# Nanobody mutations against General stress protein 14

Target, General stress protein 14: MNHLIIFAHPNQKSFGKGIVDTLVKASKEKRANVNVRDLYEIKFDSILKPDDFVAFQSGKIPEDIATEQEHIKWADIITFVYPVWWASFPAILKGYVDRVFSYGFAYEYVDGAPNGLLKGKKALLFSTTGTPNEIYSANGTHNSMKQTVDQGIFNFSGIEEVNHTFFGAVPYVTDEIREDYLKEVSKIVKEIL

Starting nanobody, numbered sequentially along the chain: EVQLVESGGGLVQAGGSLRLSCAASGFTVSVGIMYWYRQAPGKEREWVAAISNSGITTYADSVKGRFTISRDNSKNTVYLQMNSLKPEDTAVYYCNVEFVYGPGFHLSYWGQGTQVTVSS

Predicted structure:
């Protein structure tokens, strides 16, 4: 099993980094191969630009995009770890999707209908919020994020199995509760591996 | 500069065959969706055939089983093999490429067309 982890948090001491460390440890215990792409660490260029379109038209894939696409091809499981900012991805992670999940790689159109190209892969999403889960569940924000992310990105790209775990109130809960969150991360990833 | 140049049209008797070519420059044919369209006098332009980036082909019902779209990446050229031609196939045939830069961002370019005339 090849496990690709895409991590998008600017702070190496964040709870999100704790999730990544837990994923790496649990994956290695299951004898999975693990690759972590820390988007802030590699300074991923997150703006889709006209030069990208020119390259694509010429049958070329910019080297940074091609590198990330090779990691995705290698992966059986793709995991995103990110804070929810403004009910969505951080900009760097959205830009990763914009540039890397390109036409002809992640999806195509056949007879006017979209066809996802990443079939057979599985996705895990671990998103963290300051807002408690009870609030986002009751007001429909969790459902909106599943529609725009789980369905709108992953299902659209052909990834049918998507498991999205929301960890709420992260800065306000006790250290004991954050430890319990990490135990849940380990349990989830070990079940899918 | 994106350019598409069609060739291979002409006059043919019903039941005959023609092969149209679409020579592309300024882009690689395999990175866009390539189409053939046709327009008969006094009618709207209609879709005929398509070949996707991955090589999946699709056809309008009126030409299924008679026409075949294909692509030669080494020559950067798309073809339309037209067999069992009927007078109803008489039209100007156009090559078209569609580039998709995102689910909501598409650009399209057209060739000048080549005339196909099928006599009874």
């Amino acid at each position: 099993m090849n496990h690709l982890i895409i991590f998008a948090h600017p702070n190496q001491k964040s709870f999100g980094k704790g999730i990544v460390d837990t994923l790496v440890k649990a994956s290695k215990e299951k004898r999975a191969n693990v690759n972590v792409r820390d988007l802030y660490e590699i300074k991923f260029d997150s703006i889709l630009k006209p030069d990208d379109f020119v390259a694509f038209q010429s049958g070329k894939i910019p080297e940074d995009i091609a590198t990330e696409q090779e990691h995705i091809k290698w992966a059986d499981i793709i995991t995103f770890v990110y804070p929810v900012w403004w009910a969505s991805f951080p900009a760097i992670l959205k830009g990763y999707v914009d540039r890397v999940f390109s036409y002809g790689f992640a999806y195509e159109y056949v007879d006017g209908a979209p066809n996802g190209l990443l079939k057979g892969k599985k996705a895990l999403l671990f998103s963290t919020t300051g807002t408690p889960n009870e609030i986002y569940s009751a007001n429909g924000t969790h459902n909106s994020m599943k529609q725009t992310v789980d369905q709108g990105i992953f299902n659209f790209s052909g990834i049918e199995e998507v498991n999205h775990t929301f960890f709420g109130a992260v800065p306000y809960v006790t250290d004991e509760i954050r430890e319990d969150y990490l135990k849940e991360v380990s349990k989830i990833v070990k079940e899918i591996l | 500069e994106v350019q598409l140049v069609e060739s291979g049209g002409g006059l043919v008797q019903a039941g005959g065959s023609l092969r149209l070519s679409c020579a592309a420059s300024g882009f690689t044919v395999s990175v866009g969706i390539m189409y053939w369209y046709r327009q008969a006098p006094g009618k709207e332009r209609e879709w005929v055939a398509a070949i996707s980036n991955s090589g999946i082909t699709t056809y309008a019902d009126s030409v299924k089983g008679r026409f075949t779209i294909s692509r030669d990446n080494s020559k950067n050229t798309v073809y339309l093999q037209m067999n069992s031609l009927k007078p109803e196939d008489t039209a100007v045939y156009y090559c078209n490429v569609e580039f998709v830069y995102g689910p909501g961002f598409h650009l399209s370019y057209w060739g000048q067309g080549t005339q196909v005339t099928v006599s009874s």

All structures were modelled, and every binding outcome was predicted from them rather than measured.

## T28R and T58I

T28R in CDR1 and T58I in CDR2 made the nanobody far less likely to bind, by the model, so the starting design remained the reference. Its T28 had hydrogen-bonded to the backbones of target Q57 and S58, while T58 rested against target D111. The mutant could not be placed reliably. Arginine may have been too bulky so near the target backbone, but neither mutation was tested alone.

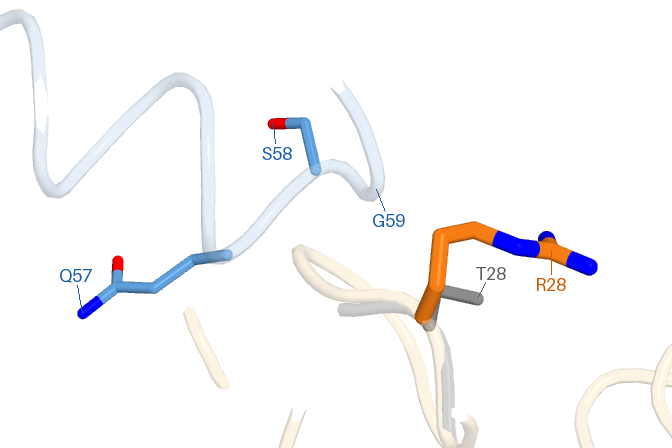
T28R beside target Q57, S58 and G59, with the old side chain gray, the new one orange and target residues blue. Only one of the repeated predictions is pictured each time, with dashes for its possible hydrogen bonds; only those that persist from model to model count as bonds in the text.

## T28V and G102L

With T28V and the CDR3 mutation G102L, predicted binding became more likely, and this design became the reference. V28 kept the backbone hydrogen bond to target Q57 and exchanged the bond to S58 for packing against S58 and G59. Binder G102 had only grazed target Y107, whereas leucine reached the hydrophobic target L48. Either new packing contact could have helped.

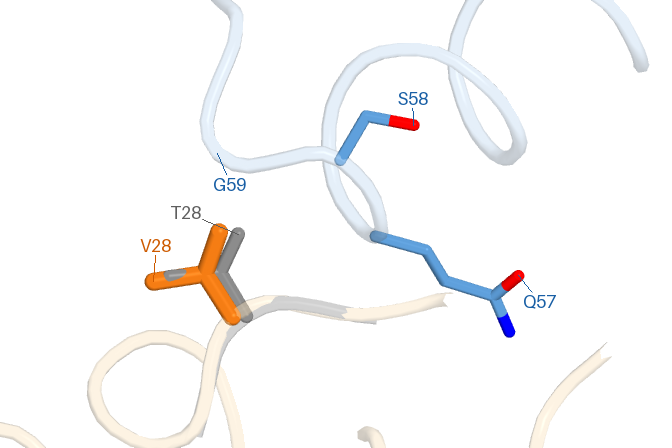
T28V with target Q57, S58 and G59.

## I56S and V100I

The model rated I56S with V100I about as likely to bind as the reference, which stayed. In CDR2, the smaller S56 gave up packing against target V110, and in CDR3, I100 kept target Y103 and Y109 but lost Y107. Other losses included the hydrogen bond from binder S54 to target E108. New contacts from binder Y101 to target L48, F56 and R99 may have compensated.

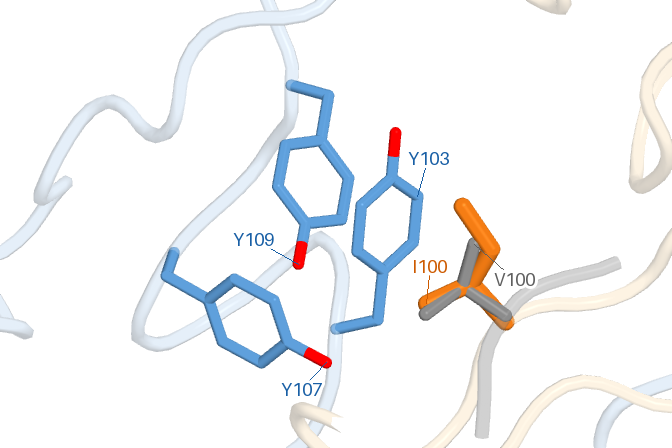
V100I among target Y103, Y107 and Y109.

## V100A and L107I

V100A and L107I, both in CDR3, left the modelled chance of binding essentially unchanged and were not kept. Even alanine reached target Y103 and Y109, suggesting that position 100 needed little bulk. I107 lost leucine's marginal contact with target Q57. Binder L102 left target L48, while binder Y101 and L102 gained backbone hydrogen bonds to target Y103 and Y107, respectively.

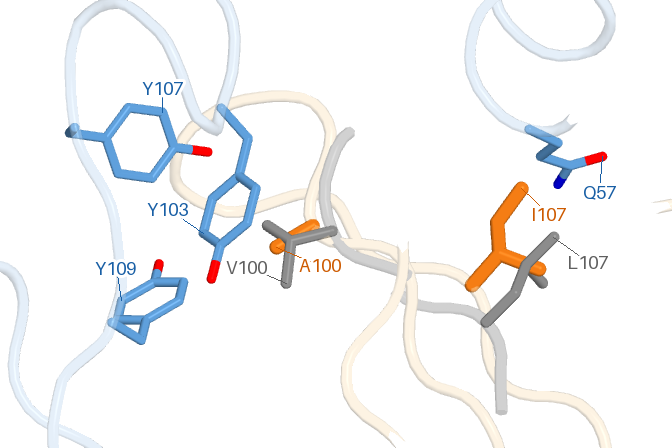
V100A and L107I with target Q57, Y103, Y107 and Y109.

## F27L and P103L

Combining F27L and P103L made binding far less likely in the model, and both were dropped. F27 in CDR1 had merely brushed target Q57, but P103 in CDR3 had sat against the rings of target Y107 and F156. No dependable bound structure emerged. Proline restricts the backbone, so its removal may have unsettled the loop, although F27L could also have contributed.

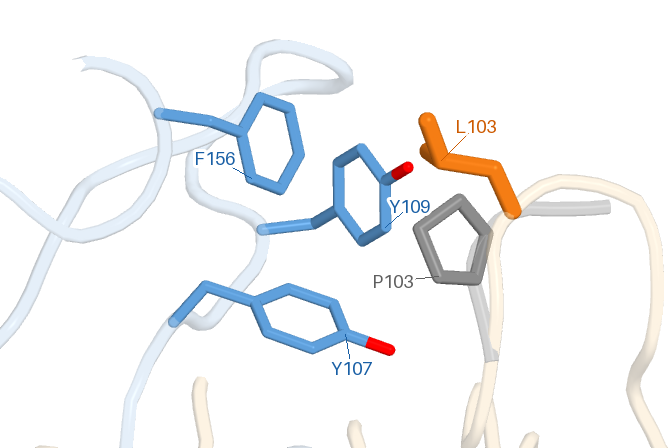
P103L near target Y107, Y109 and F156.

## V31N and F99S

A design carrying V31N in CDR1 and F99S in CDR3 was less likely to bind, by the model, and was set aside. Both original residues had packed against target Q57. N31 instead touched target F56 and bonded to its backbone, while S99 met target F53 and bonded to Q57. However, binder V100 lost target Y109, and binder Y101 lost its hydrogen bond to Q57. The new polar contacts may not have repaid the loss of hydrophobic surface.

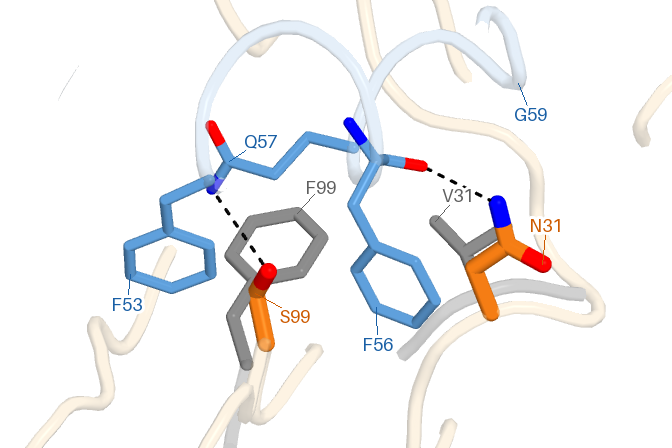
V31N and F99S with target F53, F56, Q57 and G59.

## H106S and L107E

H106S and L107E in CDR3 made the nanobody far more likely to bind, by the model, giving a new reference. H106 had leaned on target Y109, whereas serine had no lasting contact, and E107 skimmed target Q57 just as leucine had. Binder F99 and Y101 both gained packing against target F56, though Y101 stopped packing against Q57. The loop may have settled better on this aromatic patch, but the contacts did not clearly explain so large a gain.

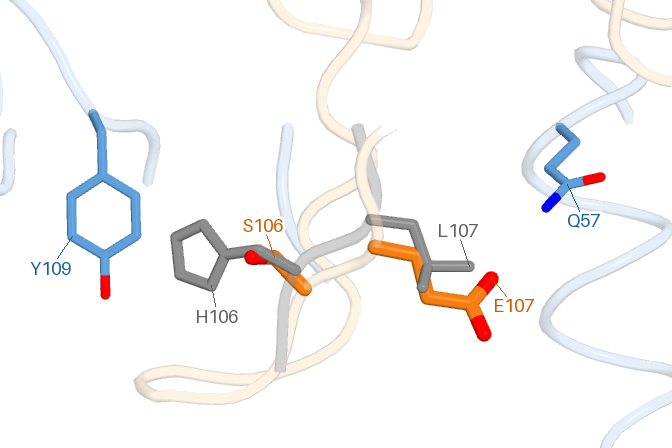
H106S and L107E with target Q57 and Y109.

## V28W and V100L

After V28W and V100L, predicted binding was far less likely, and the reference stood. W28 retained the backbone bond to target Q57 but lost G59, and L100 lost target Y107. Binder I33, S54 and L102 also lost contacts with target Y103, E108 and L48, respectively. Earlier mutations at position 100 had shed Y107 without penalty, which made the bulky tryptophan the likelier, though unproven, cause.

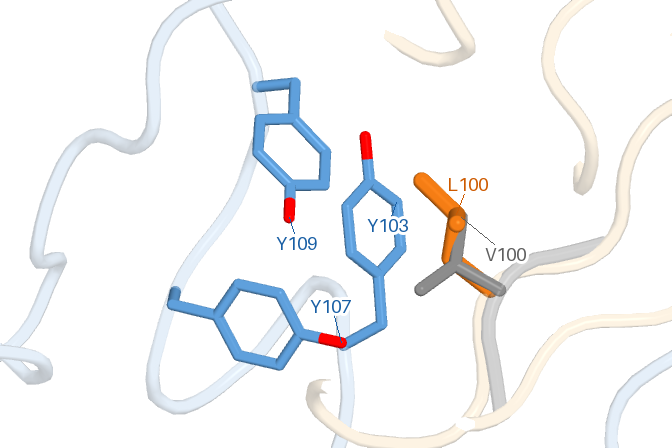
V100L among target Y103, Y107 and Y109.

## N53Y and L102S

N53Y and L102S made little difference to the predicted likelihood of binding, and neither was retained. In CDR2, tyrosine gave up asparagine's hydrogen bond to target Y103 but lay against both Y103 and G104. S102 lost leucine's packing against target L48 and D98. Either that packing was dispensable or gains in CDR2 offset it.

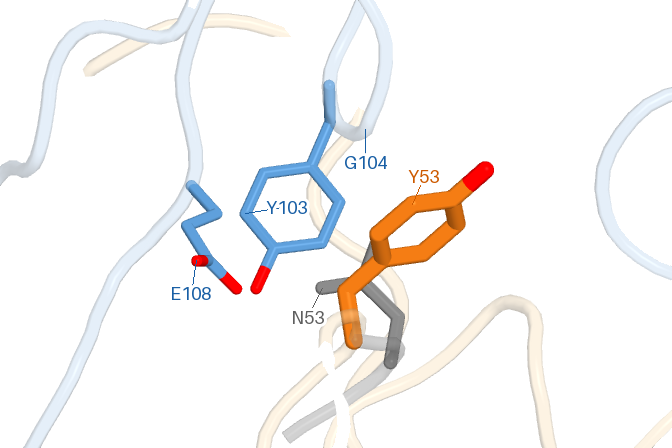
N53Y with target Y103, G104 and E108.

## I56F and P103Y

The model judged the I56F and P103Y mutant far less likely to bind, and it was discarded. Binder I56 had contacted target V110, and P103 had contacted target Y107 and F156. The new complex was too uncertain to interpret. As with P103L, replacing proline may have disrupted the loop or crowded the target's rings, though a clash from I56F remained possible.

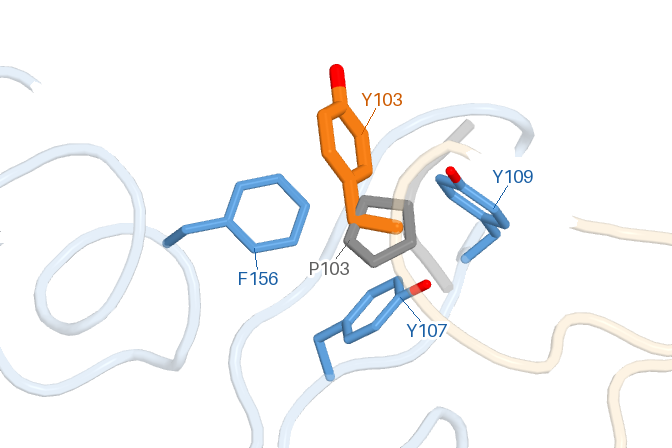
P103Y near target Y107, Y109 and F156.

## Y101F and L102A

With Y101F and L102A, modelled binding was about as likely as before, so the reference was kept. Lacking the hydroxyl, F101 packed against target Q57 instead of hydrogen-bonding to it, and held target F53 but not F56. A102 scarcely reached target L48. Neither the hydroxyl nor a large residue at 102 appeared essential.

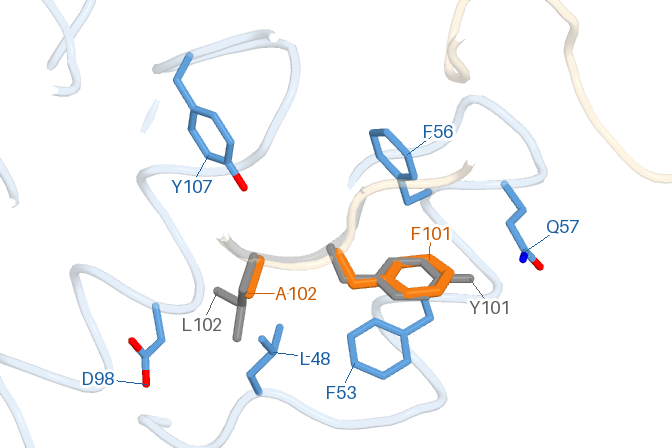
Y101F and L102A with target L48, F53, F56, Q57, D98 and Y107.

## V100Y and L102F

V100Y and L102F left the design about equally likely to bind, by the model, and were not carried forward. Y100 lay against target Y103 and Y109, and F102 added target F53 to L48 and D98. Meanwhile, binder F99 and Y101 lost target F56, and Y101 lost its bond to Q57. The larger rings seemed to trade one set of contacts for another.

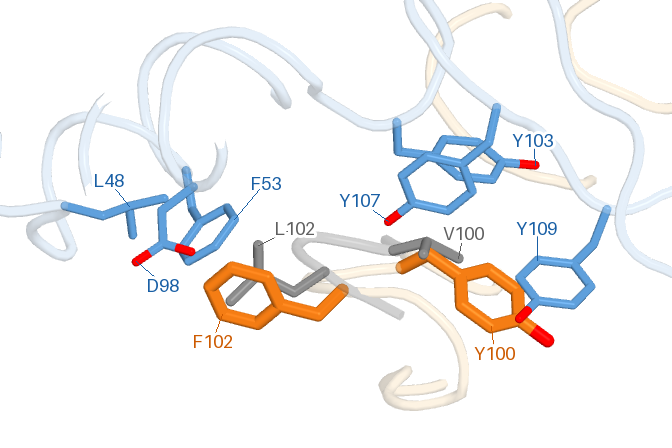
V100Y and L102F with target L48, F53, D98, Y103, Y107 and Y109.

## F27Y and S54K

Pairing F27Y with S54K made predicted binding less likely, leaving the reference in place. Y27 packed against target Q57 as phenylalanine had. In CDR2, K54 lost serine's hydrogen bond to target E108 and formed no salt bridge despite its opposite charge. Neighbouring binder N53 also came away from target Y103, suggesting that the long lysine displaced the loop.

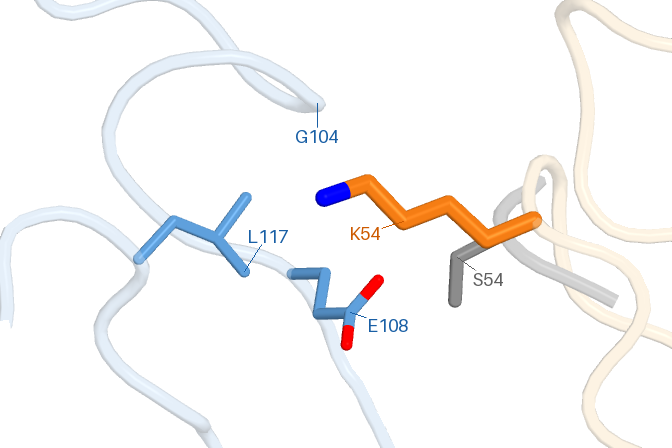
S54K near target G104, E108 and L117.

## S52N and L102I

S52N and L102I gave a design more likely to bind, by the model, and it became the reference. S52 in CDR2 had hardly reached target E108 and Y109, whereas the longer asparagine hydrogen-bonded to E108 and the Y109 backbone. Binder I33 also gained packing against Y109. I102 kept leucine's contacts with target L48 and D98, so N52 was the more plausible contributor, although this step did not isolate it.

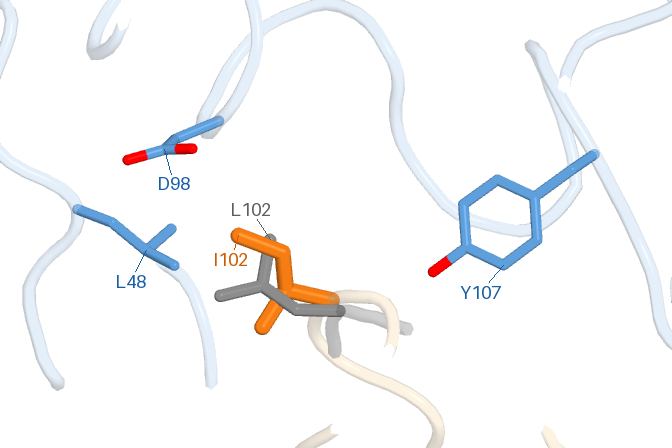
L102I with target L48, D98 and Y107.

## S54T and I102V

The predicted chance of binding held steady with S54T and I102V, and neither was adopted. T54 preserved a hydroxyl and the hydrogen bond to target E108. The shorter V102 only grazed target L48 and D98, again suggesting that close packing there was optional.

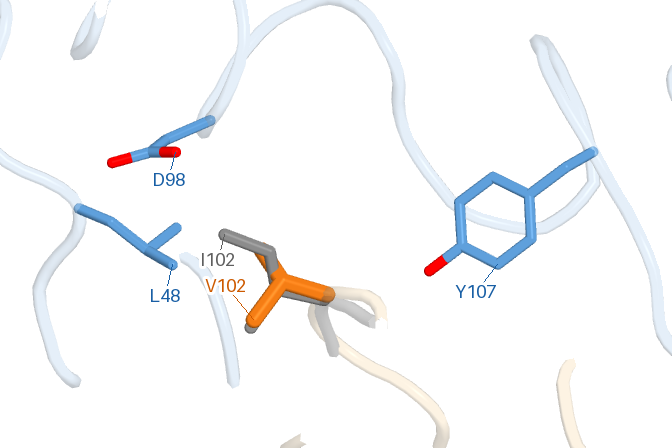
I102V with target L48, D98 and Y107.

## The resulting design and what the predictions favored

The best design carried T28V, S52N, G102I, H106S and L107E. It had a confidently modelled interface and was predicted to be far more likely to bind than the start.

Its sequence: EVQLVESGGGLVQAGGSLRLSCAASGFVVSVGIMYWYRQAPGKEREWVAAINNSGITTYADSVKGRFTISRDNSKNTVYLQMNSLKPEDTAVYYCNVEFVYIPGFSESYWGQGTQVTVSS

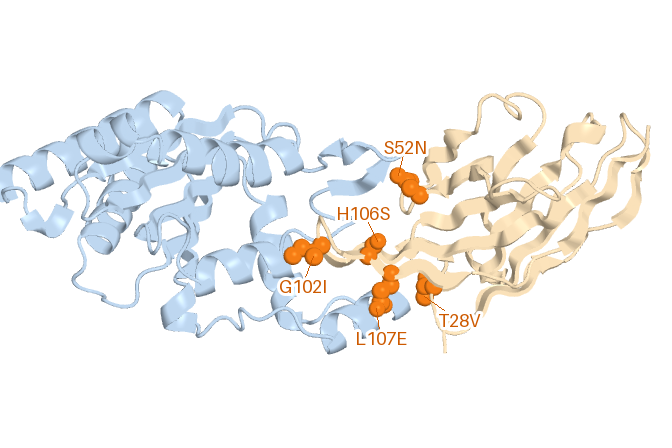
The final complex, with the target pale blue, the binder pale orange and side chains that differ from the start as orange spheres.

The predictions favored hydrophobic cover for the target's aromatic residues. Binder V31, F99, Y101 and F105 covered the helical patch of target F53, F56 and Q57, while binder I33, V100 and P103 met target Y103, Y107, Y109 and F156. They also favored a compact residue at binder 28, backbone-bonded to target Q57, and short hydrogen-bonding side chains at binder 52 and 54, facing target E108. Serine and glutamate at binder 106 and 107 were preferred as a pair despite little direct contact. Binder 102 tolerated many sizes, and 100 accepted alanine, isoleucine and tyrosine.

Because mutations came in pairs, individual preferences remained inferences. On the binder, the predictions argued against replacing P103, putting a bulky residue at 28 or lysine at 54, and making 31 and 99 polar together.